Engineer: The target is a bacterial protein containing a PadR N-terminal transcription regulator domain: MEPKREPLTESYFYILLCLYSHANHGYGIMQEAGRLSGGRVKIGSGTMYGAVSNMIKKGWIMESDEESEELQNRGQGVKKKQYVLTGEGRRILEEEILRLTELLESAEKVTGSRPLH

The starting antibody Fv, numbered sequentially along each chain, is: VH: DVQLQESGPSLVKPSQTLSLTCSVTGDLISRHFWSWIRKFPGNRLEYMGYVYNEEDLYYNPSLKSRISITRDTSKNQYYLDLNSVTTEDTATYYCANLPSDYWGQGTLVTVSA VL: DIVLTQSPATLSVTPGNSVSLSCRASQSKRNIIHWYQQKSHESPRLLIKYRMFLASGIPSRFRGRGRGTRFRLSINSVETEDFGMYFCQQADPDQNTFGGGTKLEIK

This is the structural model for those sequences.
């Protein structure tokens, strides 16, 4: 059985990417996805929290017990949930990166760029 | 900027446990995958393993009966314990993230009687 | 388990010439491949990640390519600062290993 033949949606891709380097809360993920995509990908809050719920079920991300670093600097506990990438979520992201890499290599071969090999 | 620094003994006797510490500044260790890598005399690198959390870690199968990688998020440190060392464990030990954008300076550990 | 075989073991080159370093994996799996440079008395430096993405601050004369079991690092117009050791790494979560390295030296 081939577990990861379907590409991620852009929303799923950017959510995982935003969690690659550090934990983040839902609003922070929506902001960072916009920044990384140059404003092209805008994740609404309904879509964001629906995607997060599904990714938690899949074991790709998990809730963090730690408070947000931003709000910790204000000296008070925070009610906002933080999310972290799991090892499986990292595997899913890395598989998508490799899939995209192979697509780019194939496109380069055809469009008149020099062969990579 | 993220910085990593290895610390621990430079000389360990055969059959003892080699214990090293990696101190991380500039980011929280709870957010990343953290590795130990060693370089033998003769320029051969060996990936030893990583830790993310208590449920998500990896040990090189050649070492898995002897190695433990742990972390302490309150100190922002992670650790290597390698049991039952021999002279073949003499190497420069590095801590690094994964993928390894940031490396410590490395610490030479000599195993000798 | 994956074995990475790098060739040649040593490559002598005159600055200005271009070179290609080989990394061959023993099995055709996903093979997440990273490339590193290590100069004498320094820590390794990441050059290429995920087969082809240039790491931050790395000059565009470095290029990674490959698929399946055959991966290459190209250096277009080698500069004197490029001499040193080069390692490939297969960094899949459950199969993490380094190649034996290629020494790039001045001819």
């Amino acid at each position: 059985m081939e577990p990861k033949r379907e590409p991620l949606t852009e929303s799923y891709f950017y959510i995982l990417l935003c969690l690659y380097s550090h934990a983040n809360h839902g609003y922070g993920i929506m902001q960072e996805a916009g920044r990384l995509s140059g404003g092209r990908v805008k994740i609404g809050s309904g879509t964001m929290y629906g995607a997060v719920s599904n990714m938690i079920k899949k074991g790709w991300i998990m809730e963090s017990d730690e408070e947000s670093e931003e709000l910790q600097n204000r000296g008070q506990g925070v009610k906002k949930k933080q999310y972290v990438l799991t090892g499986e979520g990292r595997r899913i992201l890395e598989e998508e990166i490799l899939r995209l890499t192979e697509l780019l290599e194939s496109a380069e071969k055809v469009t008149g760029s020099r062969p990579l090999h | 900027d993220v910085q990593l620094q290895e610390s621990g003994p430079s000389l360990v006797k055969p059959s003892q446990t080699l214990s090293l510490t990696c101190s991380v500044t500039g980011d929280l260790i709870s957010r990343h995958f953290w590795s130990w890598i060693r370089k033998f005399p003769g320029n051969r690198l060996e990936y030893m393993g990583y830790v993310y959390n208590e449920e998500d870690l990896y040990y090189n199968p050649s070492l898995k009966s002897r190695i433990s990688i742990t972390r302490d998020t309150s100190k922002n440190q992670y650790y290597l314990d390698l049991n039952s060392v021999t002279t073949e464990d003499t190497a420069t030990y590095y801590c690094a993230n994964l993928p390894s954008d940031y490396w410590g300076q490395g610490t030479l550990v000599t195993v000798s009687a | 388990d994956i074995v990475l075989t790098q060739s040649p073991a040593t490559l002598s080159v005159t600055p200005g010439n271009s070179v290609s370093l080989s990394c061959r994996a023993s099995q055709s799996k996903r093979n997440i491949i990273h490339w590193y440079q290590q100069k004498s008395h320094e820590s390794p430096r990441l050059l290429i990640k995920y087969r082809m993405f240039l790491a931050s601050g790395i000059p565009s004369r470095f290029r990674g390519r490959g698929r399946g079991t055959r991966f290459r690092l190209s250096i277009n117009s080698v500069e004197t600062e490029d001499f040193g050791m080069y390692f490939c790494q297969q960094a899949d979560p459950d199969q993490n290993t380094f190649g034996g390295g290629t020494k790039l030296e001045i001819k």

Where does it sit?

Analyst: The heavy chain meets target residues S21, H22, E66, L85 and R90. The light chain lies along a target helix bearing I97, L98 and the acidic E94, E95, E102 and E108. Every structure and binding effect here is a computational prediction, not a measurement.

Engineer: Heavy-chain Y52 hydrogen-bonds to the target's L85 backbone, and light-chain F53 rests against target I97. Summarise the binding consequence of heavy-chain Y52R + light-chain F53K.

Analyst: Greatly reduced predicted binding, with no reliable pose. Trading two aromatic rings for positive charges may spoil their packing, though either replacement could be responsible.

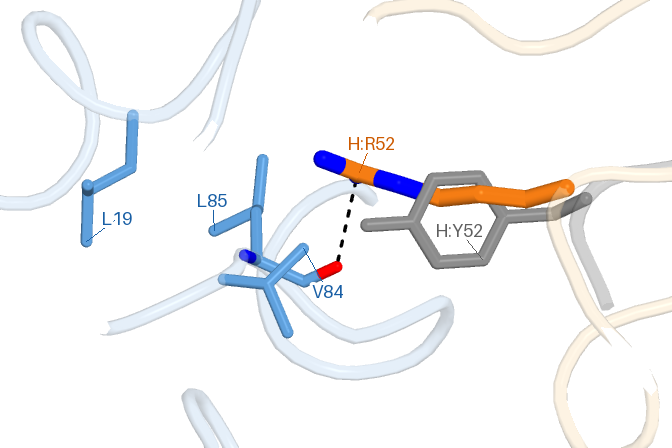
Heavy-chain Y52R near target V84 and L85, with the old side chain gray, the new orange and target residues blue. Each close-up shows one of several predicted models, with close polar atoms joined by dashes; the discussion ignores those that don't recur across predictions.

Engineer: In CDR-H1, heavy-chain L28 grazes target E69, while R31 salt-bridges to it and touches target H22. Does L28S + R31S improve recognition?

Analyst: Yes, predicted recognition improves, and this becomes the working design. The serines only brush target E66 and A23, while heavy-chain Y52 gains contact with target T86. Smaller residues may let the loop settle, but the contacts hardly explain the gain.

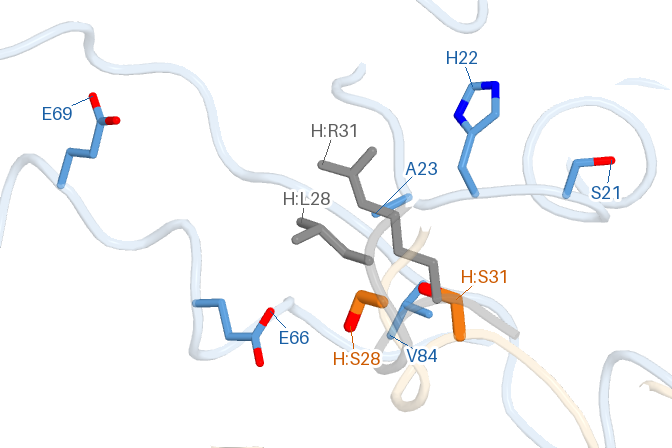
Heavy-chain L28S + R31S near target H22, A23, E66 and E69.

Engineer: Heavy-chain H32 hydrogen-bonds to the target's S21 backbone, and the heavy-chain L98 backbone bonds to target R90. Does H32D + L98M make a better or worse binder?

Analyst: A far worse one, by prediction, with no convincing pose. Aspartate may be unwelcome beside backbone oxygens, but this pair cannot isolate that.

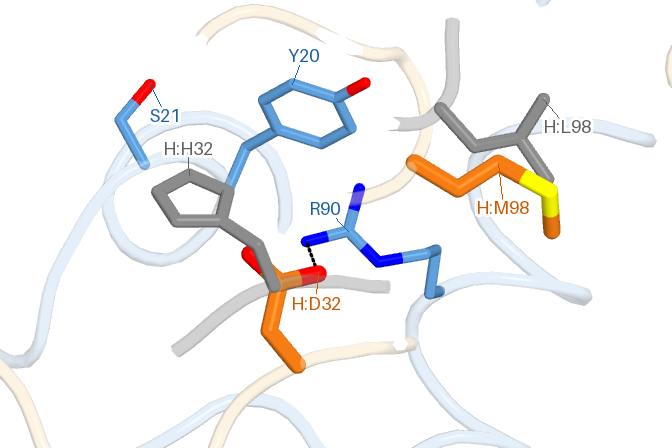
Heavy-chain H32D + L98M near target Y20, S21 and R90.

Engineer: Light-chain Y50 hydrogen-bonds to target Y20 and E94 and touches I97. Does light-chain Y50F + heavy-chain L98V, again changing R90's partner, push affinity up or down?

Analyst: Predicted affinity goes down. Phenylalanine keeps the packing but lacks the hydroxyl for either bond. Valine scarcely reaches target R90, and heavy-chain Y52 loses target L85 and T86. The missing hydrogen bonds probably matter on both chains.

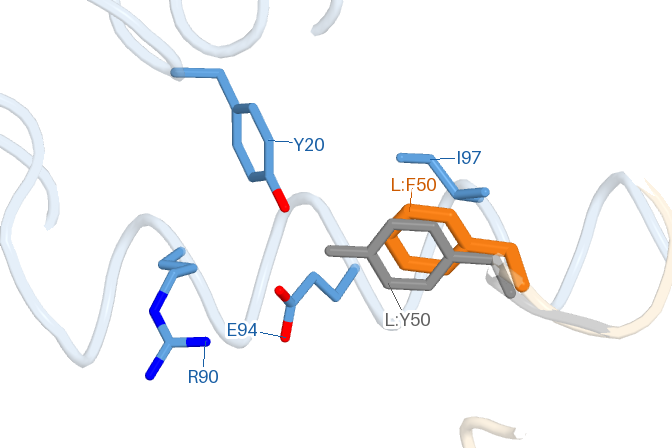
Light-chain Y50F near target Y20, E94 and I97.

Engineer: Suppose heavy-chain S31K + light-chain Y50W were present, replacing the serine beside target A23 and that same tyrosine. Would binding be poorer?

Analyst: Yes, much poorer in the prediction. Lysine gains nothing. Tryptophan lies against target Y20 and I97 but makes neither of tyrosine's hydrogen bonds, suggesting that a larger ring is no substitute.

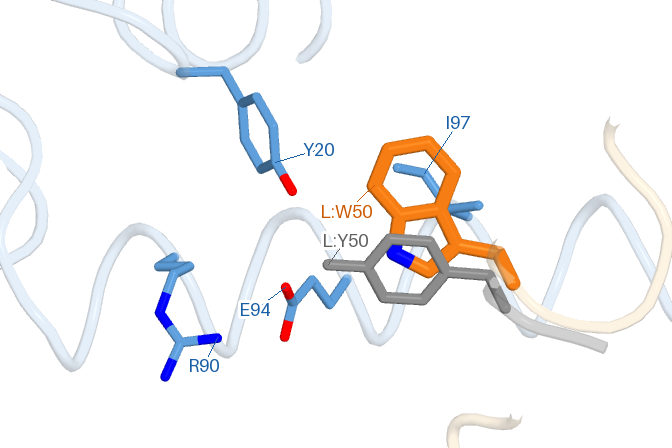
Light-chain Y50W near target Y20, E94 and I97.

Engineer: Heavy-chain S31 brushes target A23, and heavy-chain F33 leans on target R90. What does S31R + F33H do to binding?

Analyst: Predicted binding is reduced. Arginine bonds to target H22, A23 and Q82, and histidine to the L85 backbone. However, the pose shifts, histidine leaves R90, and heavy-chain Y52 gives up target L85 and T86. The new bonds apparently fail to compensate.

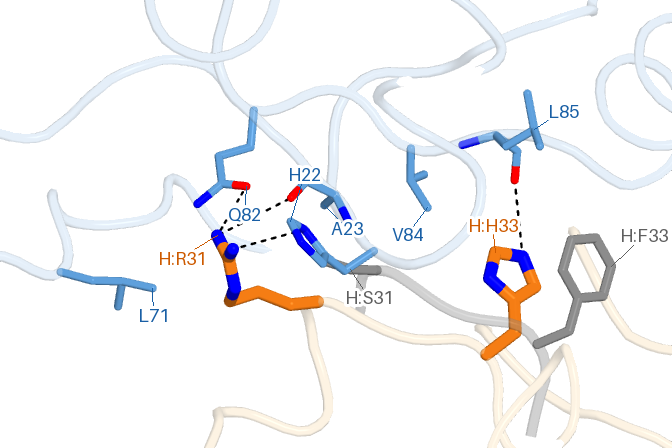
Heavy-chain S31R + F33H near target H22, Q82 and L85, with the old binder laid onto the new pose.

Engineer: Back to heavy-chain H32 and L98, partners of target S21 and R90. Is recognition improved by H32N + L98M?

Analyst: No, predicted recognition worsens. Methionine keeps the backbone bond, while asparagine leaves S21 for R90. This variant differs from H32D + L98M only at position 32 and suffers less, suggesting that negative charge there carries its own cost.

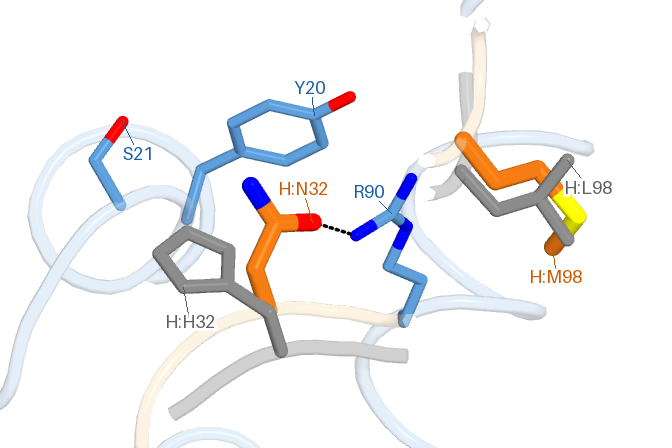
Heavy-chain H32N + L98M near target Y20, S21 and R90.

Engineer: Heavy-chain Y52 contacts target L85, T86 and G87, while P99 in CDR-H3 skims target Y20 and R90. How do you assess Y52L + P99N?

Analyst: As a better predicted binder, and the new working design. Leucine nestles against target M62 and T86. Asparagine hydrogen-bonds to the target's Y20 backbone and R90, which proline's side chain cannot do. The pose shifts, costing heavy-chain L98 its bond and heavy-chain D56 a salt bridge to target R91. The new contacts seem to outweigh those losses.

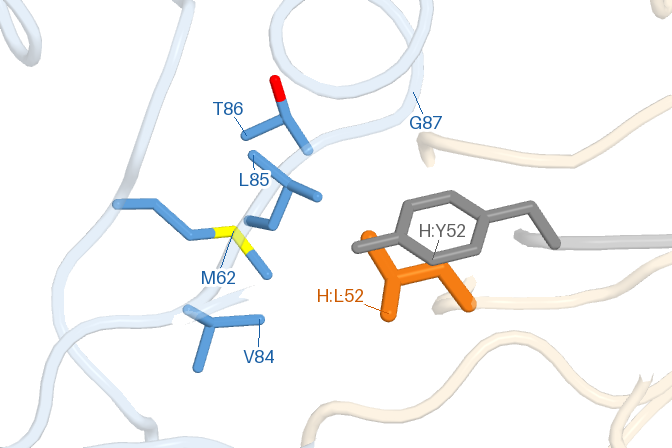
Heavy-chain Y52L near target M62, L85 and T86.

Engineer: Heavy-chain S31 now touches target A23 and V84, and heavy-chain H32 contacts target S21 and H22. Which way does S31R + H32D move affinity?

Analyst: Sharply down, the prediction says, and no dependable pose emerges. Both aspartate variants behave this way, although arginine could also crowd its neighbours here.

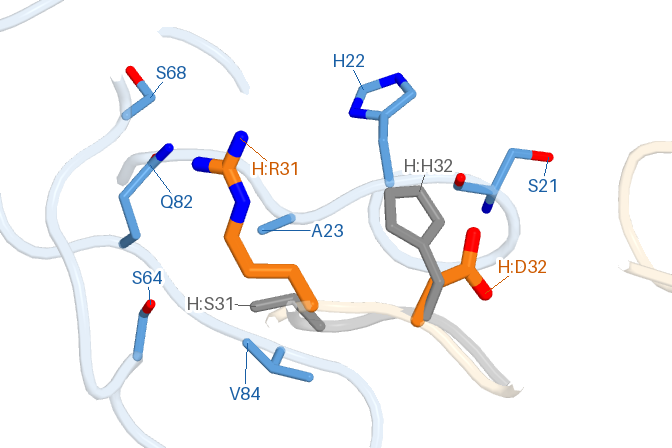
Heavy-chain S31R + H32D near target S21, H22 and A23, laid onto the earlier design's pose.

Engineer: Heavy-chain S100 lightly contacts target S21, and light-chain I32 sits against target E94. With heavy-chain S100K + light-chain I32V, would the binder be poorer?

Analyst: Yes, it is predicted to be poorer. Lysine bonds to the S21 backbone, but valine trades E94 for target L98, and heavy-chain L52 loses target T86. The shorter side chain may fit the helix less well, though the cause is unresolved.

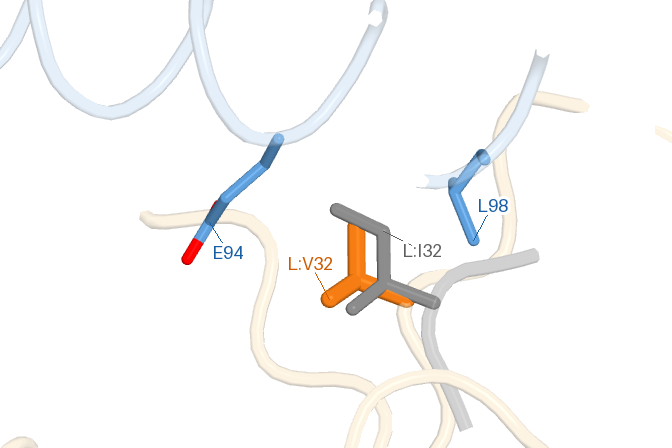
Light-chain I32V near target E94 and L98.

Engineer: Light-chain M52 rests on target T101, and heavy-chain H32 still contacts target S21 and H22. Summarise the effect of heavy-chain H32V + light-chain M52N.

Analyst: Predicted binding is essentially unaltered, so the working design stays. Both new residues only graze those partners, suggesting that neither the histidine nor the methionine is essential.

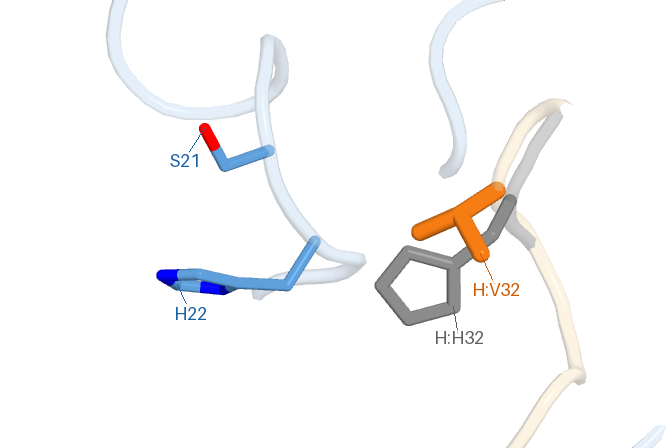
Heavy-chain H32V near target S21 and H22.

Engineer: Does light-chain I32Y + M52S, at the contacts with target E94 and T101, improve recognition?

Analyst: No, predicted recognition worsens greatly. Tyrosine spreads over target E94, E95 and L98, and serine bonds to target R114. But light-chain R30 leaves target L98 and nears the like-charged R91, while light-chain R67 loses its salt bridge to target E102. The ring may be displacing its neighbours.

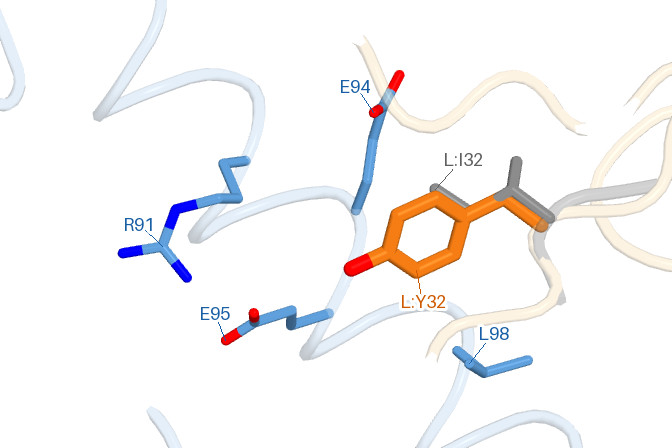
Light-chain I32Y near target R91, E94, E95 and L98.

Engineer: Heavy-chain N53 just reaches target M62, and light-chain I32 remains against target E94. Better or worse with heavy-chain N53Q + light-chain I32F?

Analyst: Far worse, as modelled. Glutamine contacts target M62 and D65, and phenylalanine covers the same patch tyrosine did. Light-chain R30 again approaches target R91, and light-chain R63 loses its salt bridge to target E108. The repeated disturbance points to aromatic bulk, although neither variant isolates it.

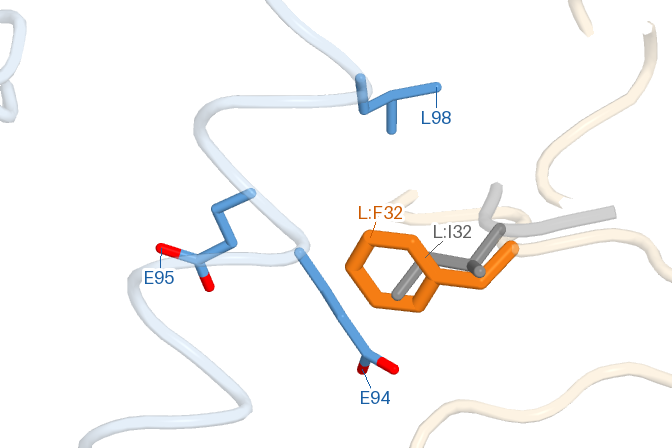
Light-chain I32F near target E94, E95 and L98.

Engineer: Light-chain R51 lies over target L98 and salt-bridges to E102; heavy-chain H32 contacts target S21 and H22. What is your view of affinity with heavy-chain H32Y + light-chain R51Y?

Analyst: It is predicted to fall steeply. Heavy-chain Y32 makes only faint contact. Light-chain Y51 bonds to target E105 but cannot form the salt bridge, and light-chain Y50 loses both hydrogen bonds. This acidic helix probably prefers the positive charge.

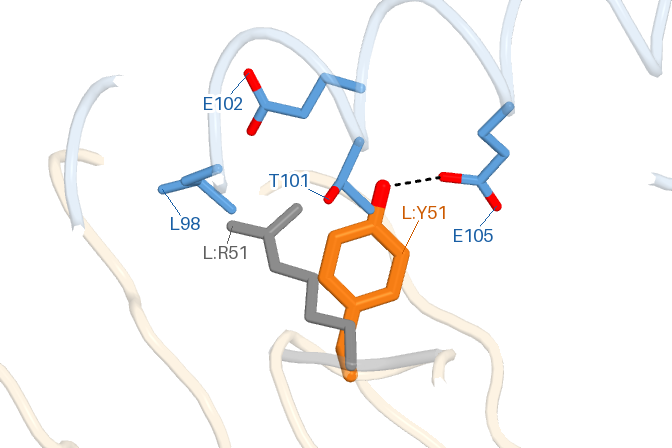
Light-chain R51Y near target L98, T101, E102 and E105.

Engineer: Heavy-chain D27 has no steady target contact, unlike H32 beside target S21 and H22. Suppose D27L + H32T were present. Would binding suffer?

Analyst: No, it is predicted to improve, and this becomes the working design. Leucine meets target H22, while threonine keeps the S21 backbone bond. Heavy-chain S31 gains a backbone bond with target A23, and heavy-chain S100 bonds to target S21. Together the replacements seem to seat CDR-H1 more closely.

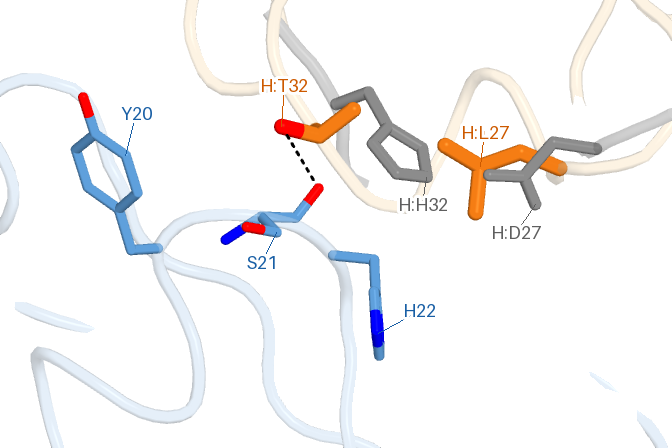
Heavy-chain D27L + H32T near target Y20, S21 and H22.

Engineer: Heavy-chain F33 now covers target L85, T86, G87 and R90, and light-chain Y50 bonds to target Y20 and E94. What follows from heavy-chain F33Y + light-chain Y50H?

Analyst: Reduced predicted binding. The new tyrosine retains only R90. Histidine keeps the E94 bond but loses Y20, and light-chain F53 slips off target I97. Both positions seem to fit less completely.

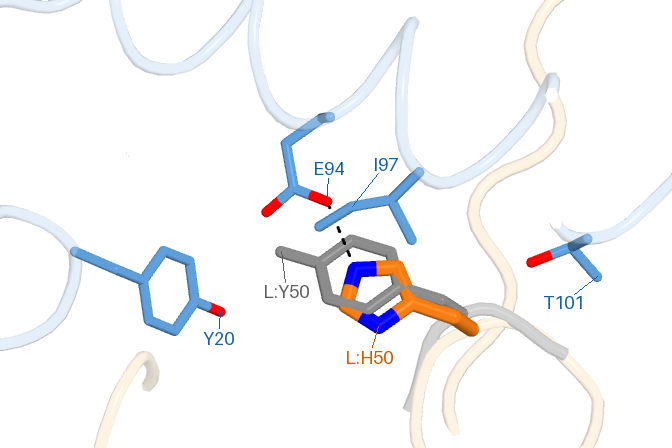
Light-chain Y50H near target Y20, E94 and I97.

Engineer: Which design comes out best overall?

Analyst: The one carrying heavy-chain D27L + L28S + R31S + H32T + Y52L + P99N, with the light chain unchanged. It has a confidently modelled interface and is predicted to bind far better than the start. Its sequence is: VH: DVQLQESGPSLVKPSQTLSLTCSVTGLSISSTFWSWIRKFPGNRLEYMGYVLNEEDLYYNPSLKSRISITRDTSKNQYYLDLNSVTTEDTATYYCANLNSDYWGQGTLVTVSA VL: DIVLTQSPATLSVTPGNSVSLSCRASQSKRNIIHWYQQKSHESPRLLIKYRMFLASGIPSRFRGRGRGTRFRLSINSVETEDFGMYFCQQADPDQNTFGGGTKLEIK

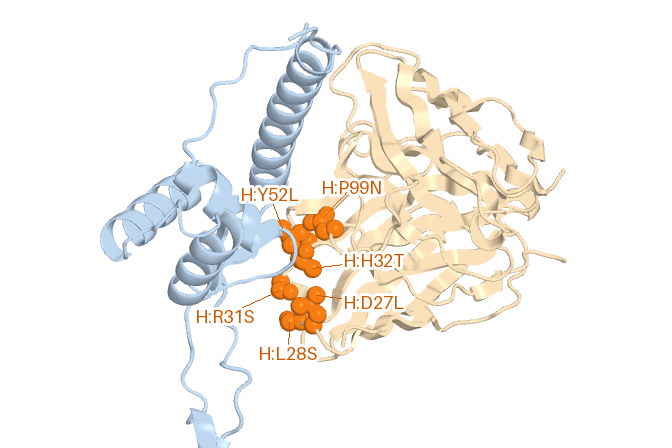
The final complex, target pale blue and binder pale orange, with side chains that differ from the start as orange spheres.

Engineer: What does this target want from a binder?

Analyst: Around target Y20 to A23, the predictions favor small polar heavy-chain residues that bond to the backbone: S31, T32 and N99, which also reaches target R90. Nonpolar heavy-chain L27, F33 and L52 cover target H22, L85 to G87, and M62.

Along the helix, they favor light-chain Y50 bridging target Y20 and E94, light-chain I32 and F53 for packing, and light-chain R30, R51, R63 and R67 facing the target's glutamates.

They argue against aspartate at heavy-chain 32, long basic residues at heavy-chain 31, aromatics at light-chain 32, and replacing light-chain Y50 or R51. Because the replacements come in pairs, most of these preferences are inferences. Extra contacts often fail to help when established ones are lost.